User: The target is a bacterial glyoxalase/fosfomycin resistance/dioxygenase domain-containing protein.

Target sequence: MYLGHFSVSLAVKDIRKSLTFYEALGFEKLDGDVEQNWLILKSGEAKIGLFQGMFEEDLLTFNPSDARALEKALKDKGIEPETGTSGDEGPAHFVLKDPDGRTILVDQF

Starting nanobody: QLQLVESGGGLVQAGGSMRLSCAASRNVLLYKYGWHRQAPGKQRELVAKIFYKGTKYADSVKGRFTISRDNTKNTVYLQMNSLKVEDTAVYYCAASNVFYDWSYWGQGTQVTVSS

The two are predicted to dock like this:
Amino acid sequence: MYLGHFSVSLAVKDIRKSLTFYEALGFEKLDGDVEQNWLILKSGEAKIGLFQGMFEEDLLTFNPSDARALEKALKDKGIEPETGTSGDEGPAHFVLKDPDGRTILVDQF
Amino acid sequence: QLQLVESGGGLVQAGGSMRLSCAASRNVLLYKYGWHRQAPGKQRELVAKIFYKGTKYADSVKGRFTISRDNTKNTVYLQMNSLKVEDTAVYYCAASNVFYDWSYWGQGTQVTVSS
């Protein structure tokens, strides 16, 4: 089972303070605008998003090659998505909640 | 599957207005939307993009064009005012996860501005 590339979307209270912190760690701005309350940052292969006010809890994201196959395999193991895929082919996504209520987005392009 | 269908293009006189619509088949979390255009003999260029509370515009259209989104209809709009002949192009709706480059494209709609 391969979930694909990982990114995290962080719900932040003060995006300017967060930007300063992650820049000190070596992250660079890839997209977004502090005045618009969202930023995408990168450091090598690592990508993180900073979002002020869009949502209250952090989101985990995976980008697999076959979200529908993953969804089926997870259902066979008794893991039911909060929101499932649709259709038979092409891009798809589904949403999971982990046991602590964290949102996991599985998003196939 | 995310599908994008543009509508609203056509012929308009310079100085006029037109609104393009882009119907998205689903609402996908963390997706950005944008309008691009391609004039004859030119490369396709970003006209406007929207994500969350933010918009961004090409300098050539600032103050004249407005991108907006109706989340209840999963539709993105491009309001084009004070149209100029140089705005003549095929306009494409696009979408992608905000961490990545544009991955979904509509078929395009022709906008022709006559003098």

Every structure and effect described here comes from prediction rather than measurement. With each chain numbered sequentially, what do the binder swaps F51V, F99Q and Y100N do in the first trial?

Expert: They are strongly disfavored by the calculation. In the starting design, binder Phe51 rests against target Trp38, Phe51 and Met54. Binder Phe99 lies on the target strands around Ser7, Ile40 and Lys47, while Tyr100 hydrogen-bonds to target Asn63. The variant has no reliable placement, plausibly because it gives up three aromatic rings at once. The starting design remains the baseline.

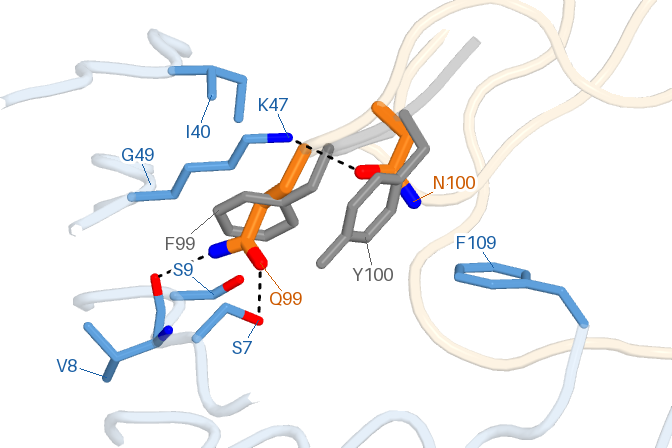
F99Q and Y100N near target Ser7, Ile40, Lys47 and Phe109, with old side chains gray, new ones orange and target residues blue. Throughout, dashed lines are the polar contacts of just the one model drawn; the text goes by what most predictions agree on, which may be fewer bonds.

User: What about V28S, L29I and Y52F?

Expert: This trial is favored and becomes the baseline. Binder residue 28 leaves target His93 and grazes Asp107, while residue 29 moves from target Leu59 to Met54 and Phe55. Without its hydroxyl, residue 52 loses hydrogen bonds to the target backbone but nestles against Asn37, Trp38, Gly53 and Met54. Elsewhere, binder Arg26 gains a salt bridge to target Asp107 as Tyr31 loses its hydrogen bond there. Better nonpolar fit and the new charge pair may both contribute.

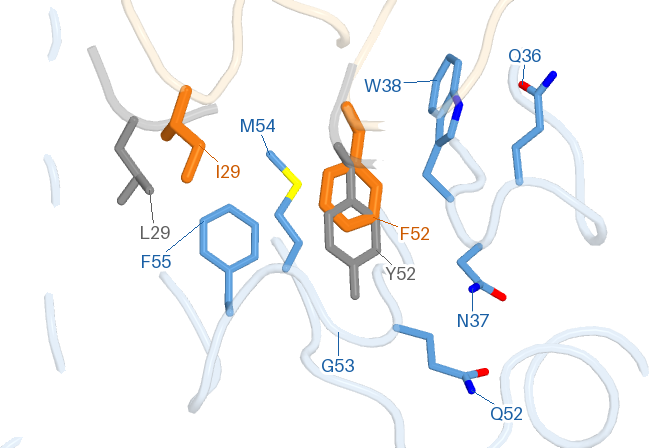
Y52F and L29I beside target Trp38, Met54 and Phe55.

User: How do K49H, F51L and Y104E fare?

Expert: The calculation disfavors them heavily. In the baseline, binder Lys49 pairs with target Asp31, and Tyr104 lies against target Phe109 and hydrogen-bonds to its backbone. No dependable pose emerges, but a mostly neutral histidine would weaken the charge pair, and leucine and glutamate each replace a contacting ring.

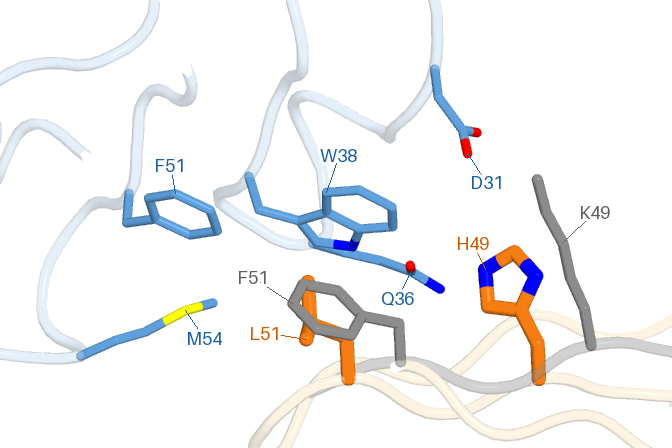
F51L and K49H with target Asp31, Trp38 and Phe51.

User: And R26N, F51I and V98I?

Expert: These are also strongly disfavored. Binder Arg26 normally lies along target Pro91 and Ala92, hydrogen-bonds to His93 and pairs with Asp107; asparagine has neither its reach nor its charge. Binder Phe51 and Val98 both touch target Trp38, where isoleucines might fit poorly. The new pose is too uncertain to separate these possibilities.

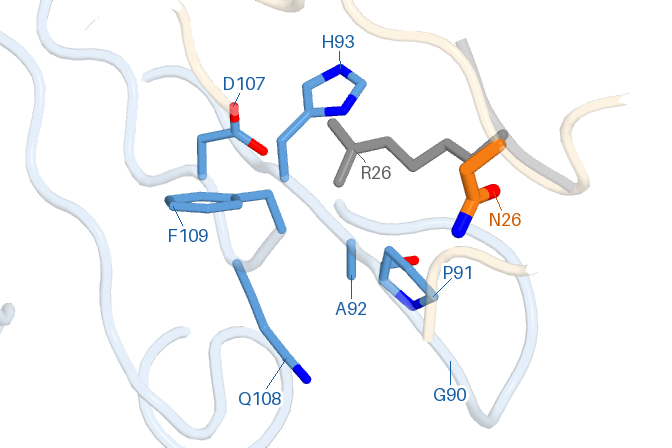
R26N, laid onto the baseline pose, near target Pro91, His93 and Asp107.

User: What happens with Y31T, F51K and Y104A?

Expert: The set is disfavored by a wide margin. Both binder tyrosines lean on target Phe109 in the baseline, and their replacements offer much less surface. Lysine at binder position 51 would also bring a charge to a nonpolar patch. This is inference, since the variant cannot be placed reliably.

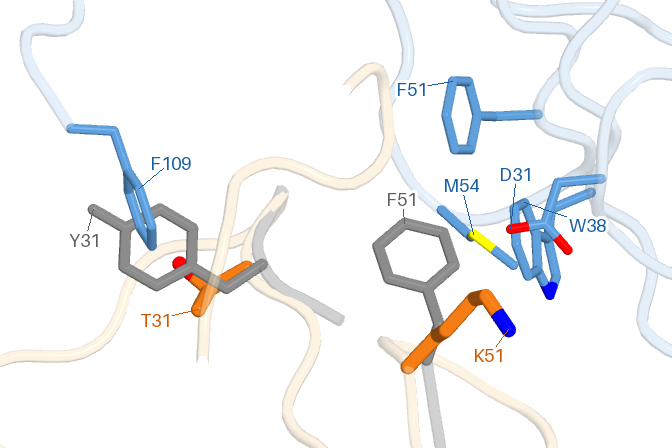
F51K and Y31T with target Trp38, Phe51 and Phe109.

User: What do I29E, S96Y and V98S give?

Expert: A design the calculation strongly disfavors. Binder Ile29 covers target Met54 and Phe55, and Val98 covers target Trp38 and Ile40, surfaces likely ill suited to polar replacements. Binder Ser96 only grazes target Phe109, and a tyrosine may crowd that spot, though there is no trustworthy pose to show it.

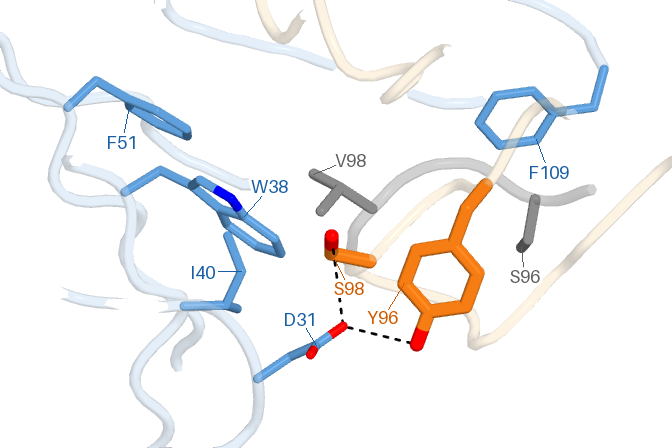
V98S and S96Y near target Trp38, Ile40 and Phe109.

User: How about R26T, L30S and F51A?

Expert: That trial is sharply disfavored. Shortening these side chains would be expected to cost the salt bridge to target Asp107, binder Leu30's contact with target Phe55, and the ring against target Trp38. The prediction settles on no clear arrangement.

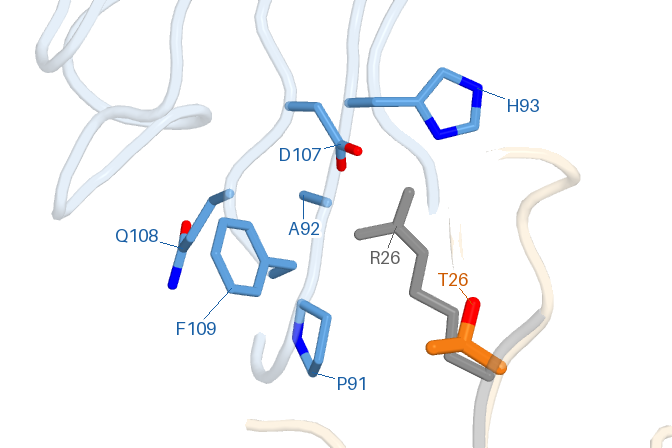
R26T, overlaid on the baseline pose, beside target Pro91, His93 and Asp107.

User: What is the effect of F52G, K53D and Y100D?

Expert: The calculation is essentially indifferent, so the baseline stays. Glycine gives up binder Phe52's contacts around target Trp38 and Met54, and binder residue 53 has no lasting contact in either form. Asp100 trades the tyrosine's contacts with target Asn63 and Phe109 for a salt bridge to Lys47. A loss and a gain may be cancelling.

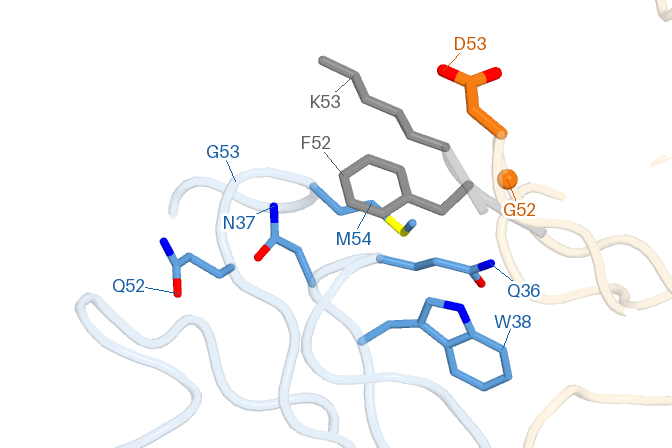
F52G and K53D near target Asn37, Trp38 and Met54.

User: And K49N with N97Q?

Expert: The pair is disfavored. Binder residue 49 exchanges its salt bridge to target Asp31 for a hydrogen bond to Gln36, while residue 97 stays against target Phe109. Among other shifts, binder Arg26 loses target Asp107 and comes near the like-charged Arg68. A new bridge from binder Lys56 to target Asp33 apparently does not compensate.

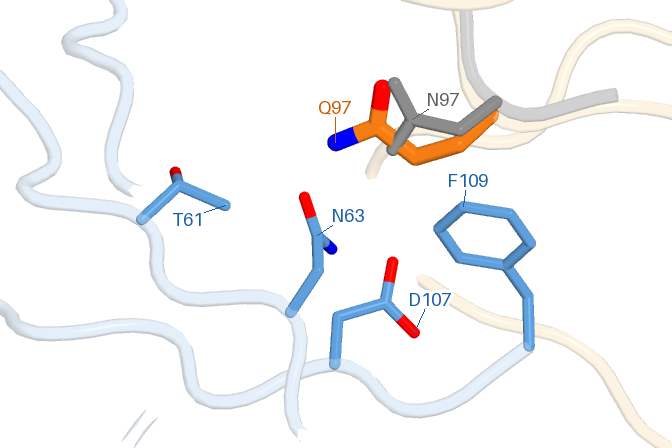
N97Q with target Asn63, Asp107 and Phe109.

User: Where do I29L, Y31F and F99R land?

Expert: They are heavily disfavored by the calculation. The first two are mild changes to residues touching target Met54, Phe55 and Phe109. F99R puts a flexible, charged chain where a ring lies on the target strands. That makes it the likeliest suspect, but it is not tested alone and the pose is unresolved.

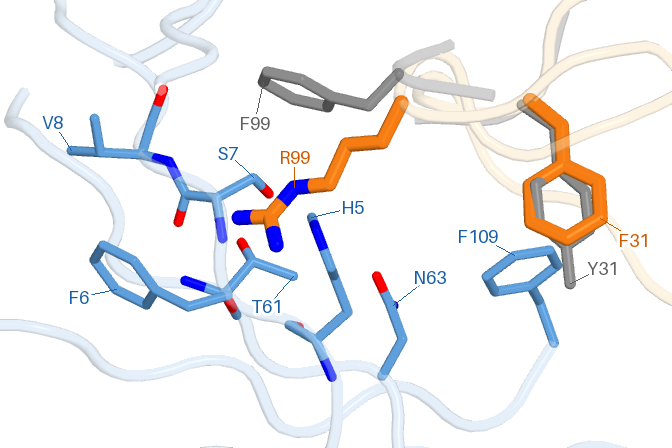
F99R and Y31F, laid onto the baseline pose, near target Ser7, Asn63 and Phe109.

User: What about R26K, F51M and Y100F?

Expert: The calculation strongly disfavors this combination. Lysine keeps the charge but lacks arginine's branched hydrogen-bonding group near target His93 and Asp107. Methionine offers target Trp38 no ring, and phenylalanine has no hydroxyl for target Asn63. No reliable pose results, suggesting that matching charge and greasiness is not enough somewhere in this set.

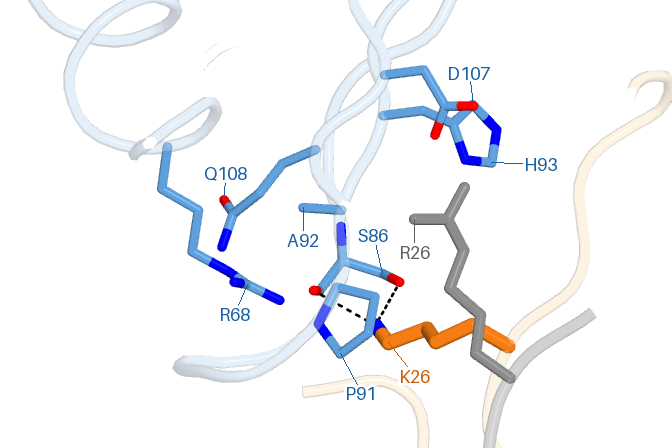
R26K beside target Pro91, His93 and Asp107.

User: How do F52Y, V98A and Y100H compare?

Expert: They are disfavored, and by a lot. Binder Tyr52 hydrogen-bonds to the target's Met54 backbone but lacks phenylalanine's broader packing. Ala98 scarcely reaches target Trp38 and Ile40, and binder Ile29 loses target Phe55. His100 keeps the contacts with target Asn63 and Phe109, so thinner nonpolar packing elsewhere seems the likelier cause.

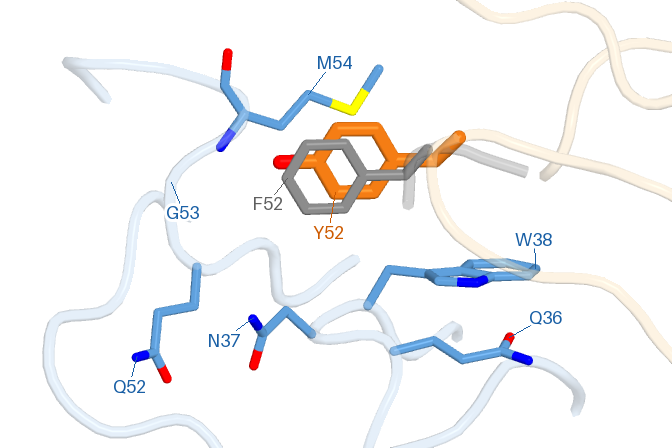
F52Y with target Trp38, Gly53 and Met54.

User: What do G54R and Y100M do?

Expert: Together they are strongly disfavored. Where binder Gly54 just brushes target Gln36, arginine hydrogen-bonds to that residue's backbone and lies against it and Trp38. Met100, however, holds neither of the tyrosine's contacts with target Asn63 and Phe109. That loss may dominate, or arginine may carry a cost the contacts do not reveal.

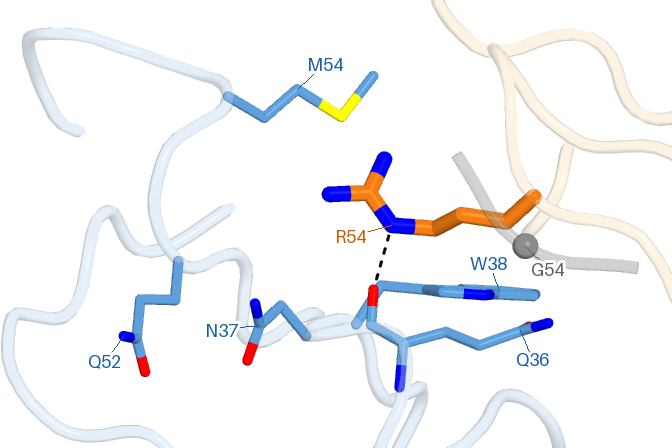
G54R near target Gln36 and Trp38.

User: And S28H, F51I and N97F?

Expert: This set is heavily disfavored too. Binder Ser28 sits lightly by target Asp107 and Asn97 against target Phe109, where rings may be too bulky. Binder Phe51 again loses its own ring, and without a credible pose the effects cannot be untangled.

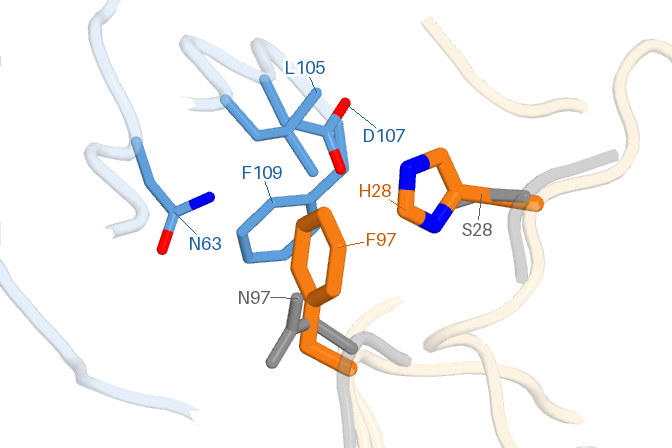
N97F and S28H, overlaid on the baseline pose, with target Asn63, Asp107 and Phe109.

User: What comes of K32Y, F51D and Y104V?

Expert: The calculation disfavors them by a large margin. The swaps remove binder Lys32's charge from beside target Asp31, bring an acid to the nonpolar patch at target Trp38, and take a ring from target Phe109. Any of these could hurt, and the variant's placement is uncertain.

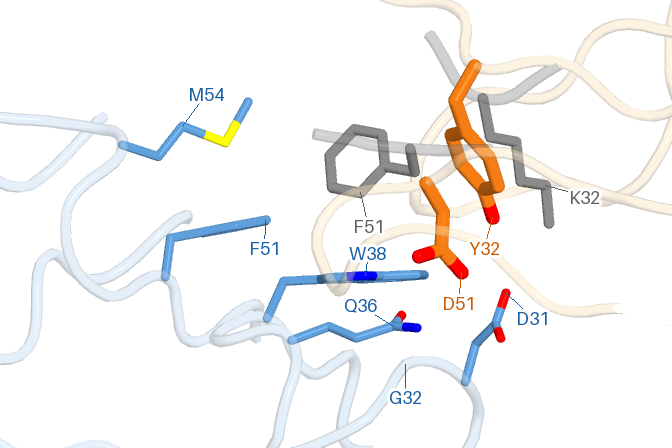
F51D and K32Y, laid onto the baseline pose, near target Asp31, Trp38 and Phe51.

User: How about Y31L, G54N and S103T?

Expert: These are favored by the calculation, and all three enter the baseline. Binder Asn54 settles against target Gln36 and Trp38, where glycine offered little. Thr103 makes fuller contact with target Phe109 than serine did, while Leu31 makes less than tyrosine, and binder Ile29 loses target Met54. The added packing plausibly outweighs the losses, though no single swap can be credited.

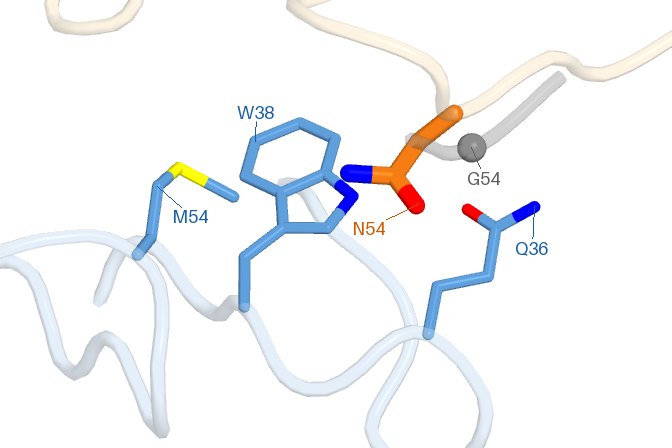
G54N beside target Gln36, Trp38 and Met54.

User: What happens with K53D and Y100D?

Expert: The calculation favors the pair, making it part of the baseline. Binder residue 53 still has no stable target contact, while Asp100 leaves target Asn63 and Phe109 to pair with Lys47. Binder Asn97 now hydrogen-bonds to target Asn63, and binder Leu2 and Leu30 pick up target Phe109 and Thr61, respectively. Binder Phe51 loses target Met54, and Thr103 loses target Phe109.

The salt bridge is a plausible source of the gain, though K53D may act indirectly. These swaps were neutral alongside F52G, which hints that binder Phe52 is useful, but the baseline also differed then.

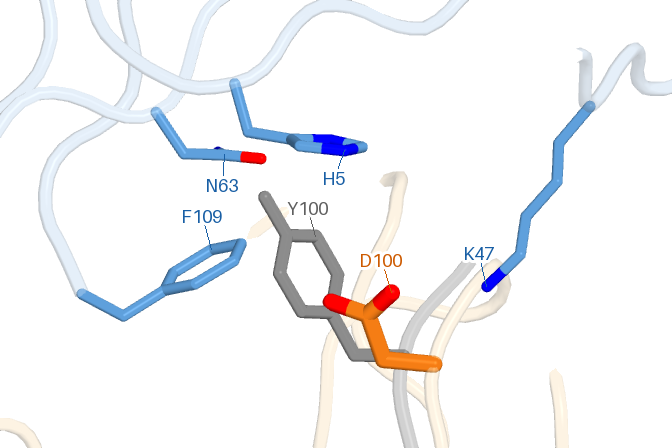
Y100D with target Lys47, Asn63 and Phe109.

User: Which design is best overall?

Expert: The one carrying V28S, L29I, Y31L, Y52F, K53D, G54N, Y100D and S103T. It is strongly favored over the start, and its interface is predicted with confidence.

Final sequence: QLQLVESGGGLVQAGGSMRLSCAASRNSILLKYGWHRQAPGKQRELVAKIFFDNTKYADSVKGRFTISRDNTKNTVYLQMNSLKVEDTAVYYCAASNVFDDWTYWGQGTQVTVSS

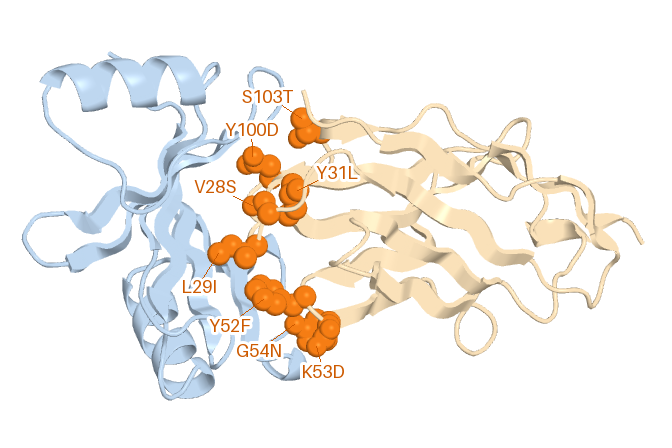
The whole final complex, with the target pale blue, the binder pale orange and side chains that differ from the start as orange spheres.

User: What does this target want from a binder?

Expert: The predictions favor a nonpolar core: binder Phe51 against target Trp38 and Phe51, Val98 against target Trp38 and Ile40, and Phe99 across the target strands around Ser7 and Ile48. Every trial replacing one of these is strongly disfavored, although always with other swaps present. Nearby, hydrophobic binder residues 29, 30 and 52 cover target Phe55, and Tyr104 helps enclose target Phe109.

Around that core, they favor complementary charges: binder Arg26 for target Asp107, Lys32 and Lys49 for target Asp31, and Asp100 for target Lys47. Modest polar side chains suit binder positions 28, 54 and 97.

On these predictions, avoid shrinking or charging the core residues, assuming an aliphatic chain can stand in for a ring, removing the salt bridges, or dropping the contacts at binder position 100 without supplying another.